# Substitutions in a nanobody designed against a Negativicutes polysaccharide deacetylase family protein

Target sequence (possibly a single domain): MLYVSIIIFSALLYTYYHFRDRVPILMYHRIASVPGDRNALPEEKFEEQMRYLEENGFHSITVEELQAHFLHGKRLPKKPVVLTFDDGYEDNFSAALPILKKYRHVGNVFPIANWIGRENKWENFGKAPTRTMDERELTLWQNEGHYVGSHTMDHPF

Starting nanobody: QVQLVESGGGLVQAGGSLKVSCAASGRSVSTYSMAWFRQAPGKEREFVSGIDIVGRTNYADSVKGRFTISRDNTKNTVSLQMDSLKPEDTAVYYCAAKKLNFWYLDDEEDFAYWGQGTQVTVSS

A model of the two together, with the target as the first chain:
Amino acid sequence: MLYVSIIIFSALLYTYYHFRDRVPILMYHRIASVPGDRNALPEEKFEEQMRYLEENGFHSITVEELQAHFLHGKRLPKKPVVLTFDDGYEDNFSAALPILKKYRHVGNVFPIANWIGRENKWENFGKAPTRTMDERELTLWQNEGHYVGSHTMDHPF
Amino acid sequence: QVQLVESGGGLVQAGGSLKVSCAASGRSVSTYSMAWFRQAPGKEREFVSGIDIVGRTNYADSVKGRFTISRDNTKNTVSLQMDSLKPEDTAVYYCAAKKLNFWYLDDEEDFAYWGQGTQVTVSS
């Protein structure tokens, strides 16, 4: 019994320290009401999540900031979170960006270089087509304090 | 490239107030994280206050509650309102800018663009 208690306590200590330094990564795609699309989050629900993060003391950071922490020992804020937007849908600009600004969050978008400003063919099967952010919108995203990351040149269909 | 010019320095009595401003040209201040650093004679330059691109602010413990940083994107300026000034606040105040949107603003090595400084002198 004593040795089992010591093992359980040691595992709890390891888990506490491991998770204490953990940085949650929230992964988004479309910010739009698209019934039946699990990769599309309604704008109102996205705003609820951004409000929750702000009210509960989460500090959104860029991927560059996370890399600086792991590579160079730079400090992180309390309760860090990384907000990612895969594929660079236009609604990340038109819907997500104003909400990120409202709650003072930073976002990280990962466009697909060959598809910048084009329709997203790989996720439009039987659904209304949408485009990705063009270079102007990505520049404005960056100028608002958000990160634009590299992605693969092509998506497999 | 952004160019930074500080103004508003001067002589003030202890307990008084002063506002220093940093005017930017060439680029909008809205695209930079901005900070104020200061250097007293014979001391290393130290962080005073910063404001990141999304408007989050930081203050050194020595100025917290007395100093307020703000940004005016229409005037392309960043300002530091300094209240309840003490003789130990006497320094050259430098405005600095960086493109990276790190929440930590107190590492002067991260800042690529610097103004020439403005002298603030607090008499006892």

The site comprised target helix residues (Glu64, Glu65, Ala68, Asn143, Glu144), a strand bearing Ser60, and loops containing Lys74 to Pro77, Arg104, Val106 and Gly145. The nanobody's CDR3 lay across the Glu65 helix and Lys74 loop, while CDR2 reached Ser60, Val106 and Gly145. Numbering is sequential along each chain and follows no antibody scheme.

All structures and binding effects were computed, and none was measured experimentally. Each mutant was compared with the parent sequence, the best design up to that point.

## 1. Asp110→Tyr

Asp110→Tyr was predicted to weaken binding. In the parent, this CDR3 aspartate formed a salt bridge with target Lys74, which a neutral tyrosine cannot reproduce. The mutant could not be placed reliably on the target, so attributing the effect to charge was an inference.

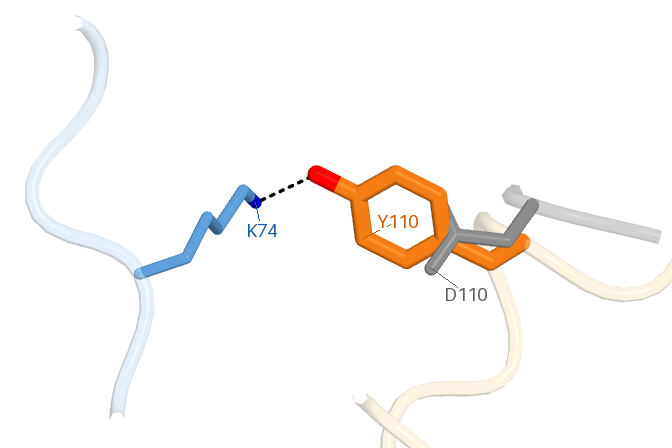
Asp110→Tyr near target Lys74, with the old side chain in gray, the new one in orange and target residues in blue. Only one of the repeated predictions is pictured each time, with dashes for its possible hydrogen bonds; the text follows the consensus of the predictions, so the two can differ.

## 2. Asn101→Tyr

Predicted affinity decreased with Asn101→Tyr. The CDR3 asparagine had rested against target Gly145 and hydrogen-bonded to its backbone. The mutant's binding mode was uncertain, but a bulky ring probably fitted poorly so close to the target's main chain.

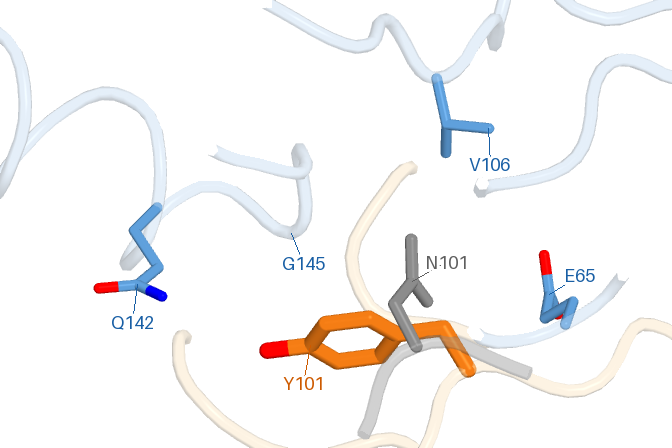
Asn101→Tyr with target Glu65, Val106, Gln142 and Gly145.

## 3. Asn101→Glu/Tyr104→Arg/Asp107→Thr/Asp110→Tyr

The Asn101→Glu/Tyr104→Arg/Asp107→Thr/Asp110→Tyr mutant was predicted to bind more weakly. It removed both CDR3 aspartates paired with target Lys74, altered the partner of Gly145, and put a positive charge where Tyr104 had grazed target Glu65 and Arg75. No dependable complex emerged, and the individual effects could not be separated.

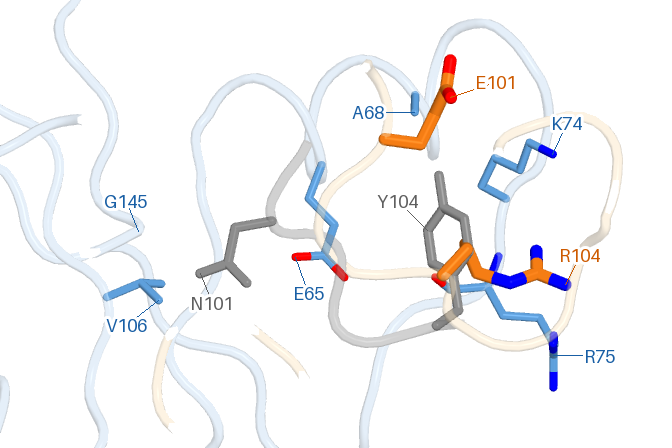
Tyr104→Arg and Asn101→Glu, overlaid on the parent's pose, with target Glu65, Ala68, Lys74, Arg75, Val106 and Gly145.

## 4. Ile53→Glu/Asn101→Gln/Tyr104→Leu/Asp106→Tyr

Together, Ile53→Glu/Asn101→Gln/Tyr104→Leu/Asp106→Tyr were predicted to impair binding. Ile53 in CDR2 had lain against target Glu144 and Gly145, where a glutamate might be repelled. The mutant also lengthened the side chain at 101, removed the ring at 104 and gave up Asp106's salt bridge to target Arg75. Its placement was unresolved, and no single cause could be assigned.

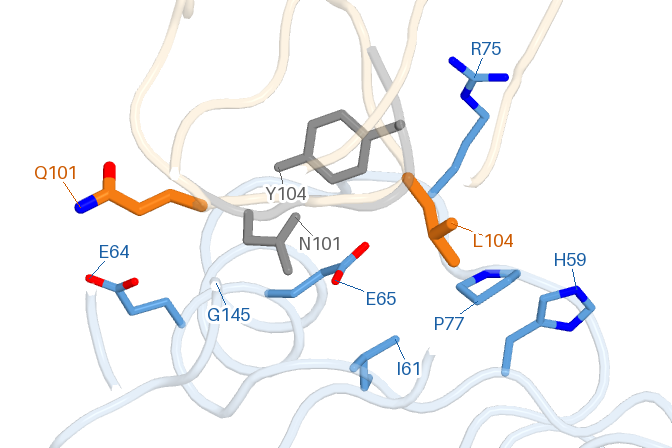
Asn101→Gln and Tyr104→Leu, overlaid on the parent's pose, with target His59, Ile61, Glu64, Glu65, Arg75, Pro77 and Gly145.

## 5. Asp110→His

Asp110→His lowered predicted affinity. Like tyrosine, histidine offered no negative charge to target Lys74, and the complex was again poorly defined. Both results suggested a need for the carboxylate, although ring bulk could also have contributed.

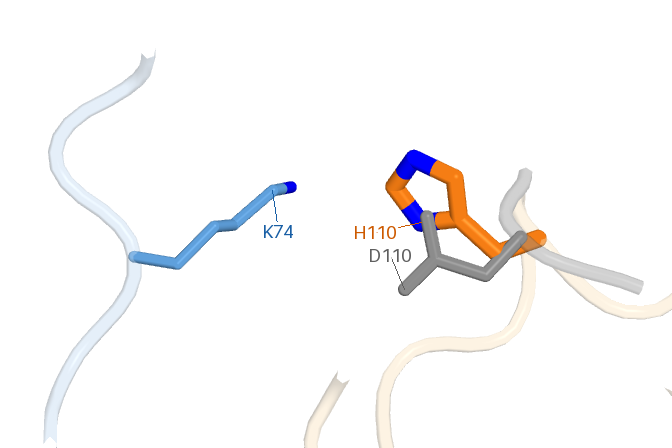
Asp110→His beside target Lys74.

## 6. Trp103→Gly

With Trp103→Gly, the nanobody was predicted to bind more weakly. The CDR3 tryptophan had covered target Pro77 while its backbone hydrogen-bonded to target Glu65. Glycine removes that packing surface and may have loosened the loop, though no trustworthy model of the complex was obtained.

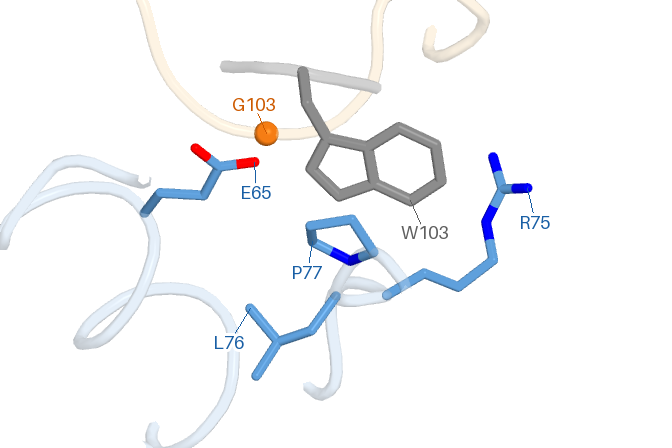
Trp103→Gly, overlaid on the parent's pose, with target Glu65, Arg75, Leu76 and Pro77.

## 7. Arg56→Thr

Predicted affinity fell with Arg56→Thr. The CDR2 arginine had donated a hydrogen bond to the backbone of target Ser60. Threonine was probably too short to span that distance, but the mutant's position remained uncertain.

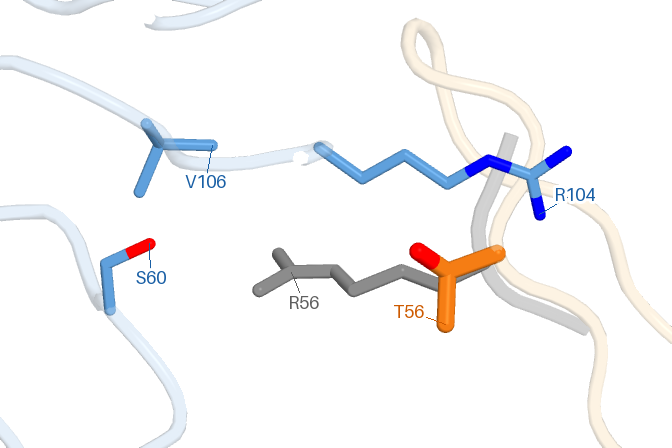
Arg56→Thr, overlaid on the parent's pose, with target Ser60, Arg104 and Val106.

## 8. Asp106→Gln

Asp106→Gln was predicted to strengthen binding. The CDR3 aspartate's salt bridge to target Arg75 disappeared, and glutamine formed no persistent contact in its place. These contacts did not explain the gain. The mutant became the parent sequence.

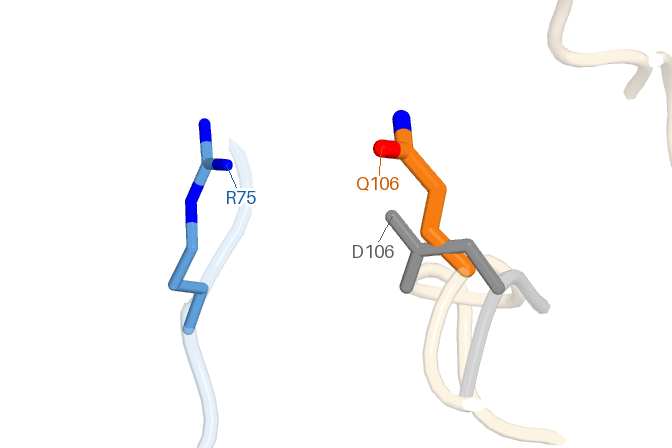
Asp106→Gln beside target Arg75.

## 9. Trp103→Tyr

Predicted affinity increased with Trp103→Tyr. In this parent, tryptophan touched target Leu76 and Pro77. Tyrosine instead lay against His59 and Pro77, keeping the backbone hydrogen bond to Glu65. Nanobody Tyr104 also gained contact with Leu76 and Pro77, and nanobody Val54 with target Arg104. The smaller ring may have let its neighbors settle closer while preserving the packing that glycine lacked. The substitution was carried forward.

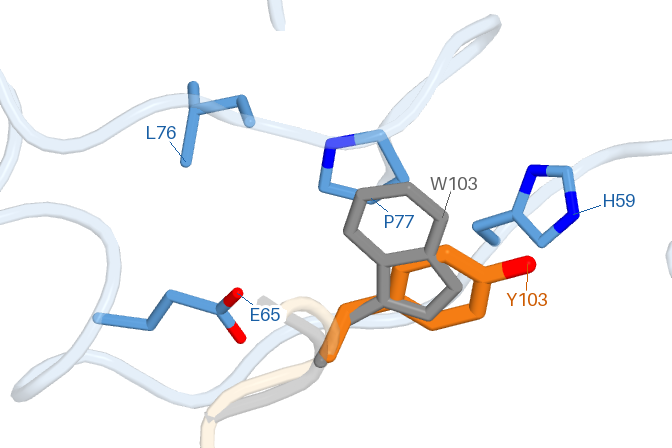
Trp103→Tyr with target His59, Glu65, Leu76 and Pro77.

## 10. Ile53→Met/Asn101→Ile/Tyr103→Lys/Glu109→Tyr

The combination Ile53→Met/Asn101→Ile/Tyr103→Lys/Glu109→Tyr was predicted to impair binding severely. It altered both side chains facing target Gly145, removed the ring against His59 and Pro77, and eliminated a salt bridge that Glu109 made with target Lys74 in this parent. The binding mode was undetermined, and any of these changes could have contributed.

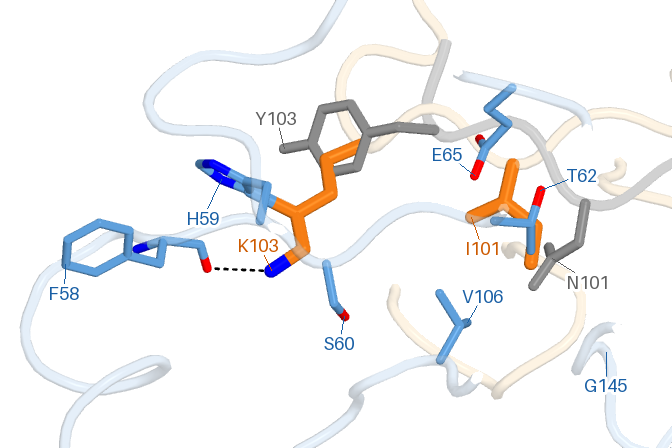
Asn101→Ile and Tyr103→Lys with target Phe58, His59, Ser60, Thr62, Glu65, Val106 and Gly145.

## 11. Phe102→Tyr

Phe102→Tyr left predicted affinity essentially unchanged. Both rings lay along target Glu64, Glu65 and Ala68, suggesting that this helix surface accepted the hydroxyl without benefiting from it. The parent sequence was retained.

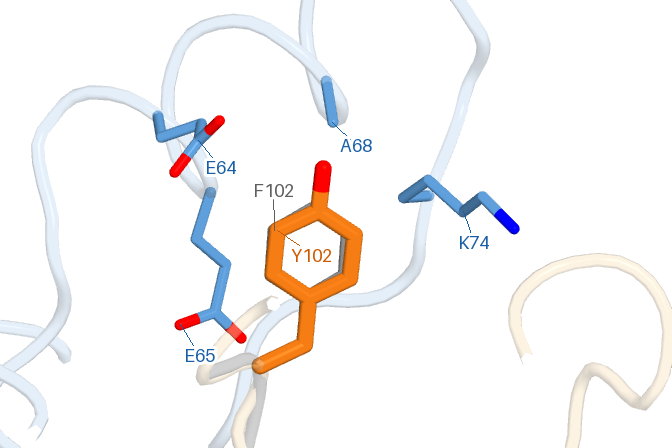
Phe102→Tyr with target Glu64, Glu65, Ala68 and Lys74.

## 12. Asn101→Tyr

In the current parent, Asn101→Tyr was predicted to weaken binding greatly. Tyrosine lost both the hydrogen bond and the packing with target Gly145 and touched target Thr62 instead, while nanobody Phe102 gained contact with target Lys74. The new contacts evidently did not compensate, consistent with a need for a compact polar side chain.

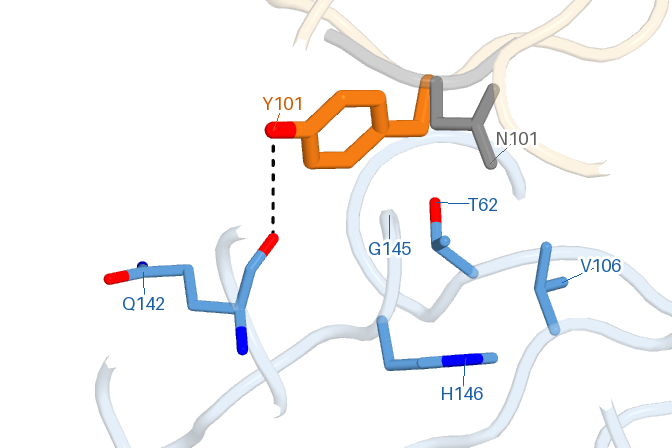
Asn101→Tyr with target Thr62, Val106, Gln142, Gly145 and His146.

## 13. Asp107→Ser

Asp107→Ser caused a large decrease in predicted affinity. The salt bridge to target Lys74 was lost, and serine found no lasting partner. Nanobody Thr31, Val54 and Phe102 lost contact with target Asn143, Arg104 and Ala68, respectively, although Arg56 gained a salt bridge to target Glu65 and contact with Val106. Such widespread changes suggested that Asp107 helped orient the whole nanobody.

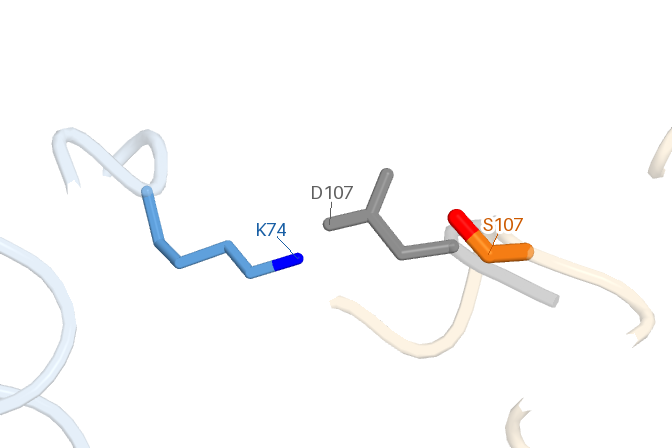
Asp107→Ser beside target Lys74.

## 14. Met34→Val/Asn58→Gln/Phe102→Tyr/Gln106→Asp

The Met34→Val/Asn58→Gln/Phe102→Tyr/Gln106→Asp mutant was predicted to bind more tightly. Positions 34 (CDR1) and 58 (CDR2) had no sustained target contact before or after. Tyr102 stayed against target Glu64 and Glu65 but touched Lys74 in place of Ala68. Whereas Gln106 had only brushed target Arg75, the restored aspartate formed a salt bridge with it. Nanobody Asp107 also paired with Arg75, while Glu109 lost its bridge to Lys74.

No substitution could be credited individually, since Phe102→Tyr alone had been neutral and glutamine had earlier been favored at 106. The combination became the parent sequence.

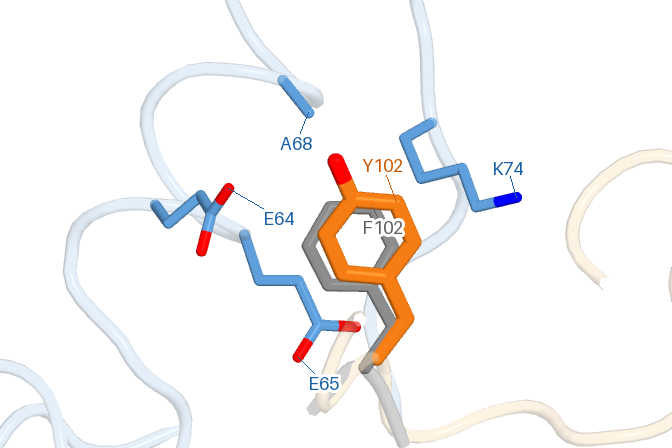
Phe102→Tyr with target Glu64, Glu65, Ala68 and Lys74.

## 15. Arg56→His/Tyr103→Asn/Asp107→Trp/Asp110→Trp

Predicted affinity dropped sharply with Arg56→His/Tyr103→Asn/Asp107→Trp/Asp110→Trp. In the parent, Arg56 reached target Ser60 and Arg104, Tyr103 hydrogen-bonded to His59 and covered Pro77, and the aspartates paired with Lys74 and, for Asp107, Arg75. The mutant could not be positioned with confidence. Losing these interactions together was a plausible cause, though their shares were unknown.

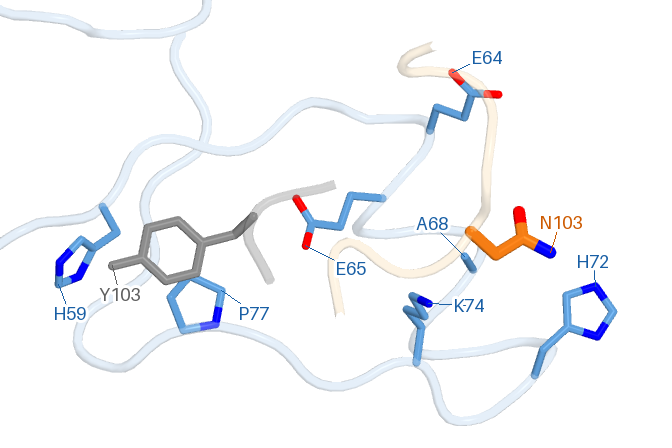
Tyr103→Asn, overlaid on the parent's pose, with target His59, Glu64, Glu65, Ala68, His72, Lys74 and Pro77.

## 16. Tyr104→Phe

Tyr104→Phe had no appreciable effect on predicted binding. Either ring rested against target Arg75, Leu76 and Pro77, implying that the hydroxyl added little. The parent sequence was kept.

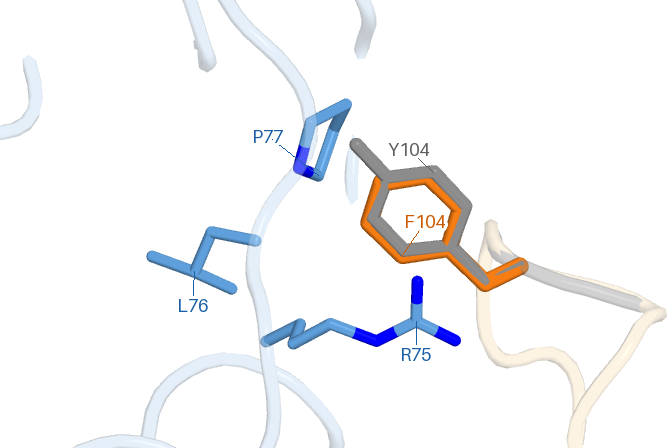
Tyr104→Phe with target Arg75, Leu76 and Pro77.

## Final design and target preferences

The best design was mutant 14, which differed from the start by Met34→Val/Asn58→Gln/Phe102→Tyr/Trp103→Tyr. It was predicted to bind much more tightly than the starting nanobody, with moderate confidence in the modelled interface.

Final nanobody: QVQLVESGGGLVQAGGSLKVSCAASGRSVSTYSVAWFRQAPGKEREFVSGIDIVGRTQYADSVKGRFTISRDNTKNTVSLQMDSLKPEDTAVYYCAAKKLNYYYLDDEEDFAYWGQGTQVTVSS

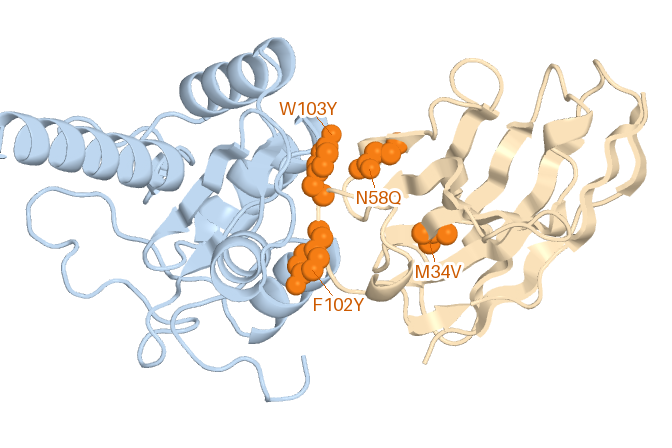
The final complex, with the target in pale blue, the nanobody in pale orange and side chains differing from the start as orange spheres.

The predictions favored a CDR3 with acidic side chains facing target Lys74 and Arg75. Aspartate was preferred at nanobody positions 107 and 110, whereas the evidence at 106 was mixed. Aromatic rings suited positions 102 to 104: phenylalanine or tyrosine at 102 along the Glu65 helix, tyrosine over tryptophan at 103 against His59 and Pro77, and either tyrosine or phenylalanine at 104 on the Arg75 to Pro77 loop.

Hydrogen bonds to the target backbone appeared to call for a compact asparagine at 101 (to Gly145) and a long arginine at 56 (to Ser60). Nanobody Thr31, Ile53 and Val54 supplied further packing but were never varied alone. The changes to avoid, according to the predictions, were neutralizing Asp107 or Asp110, enlarging Asn101, shortening Arg56 and removing the ring at 103.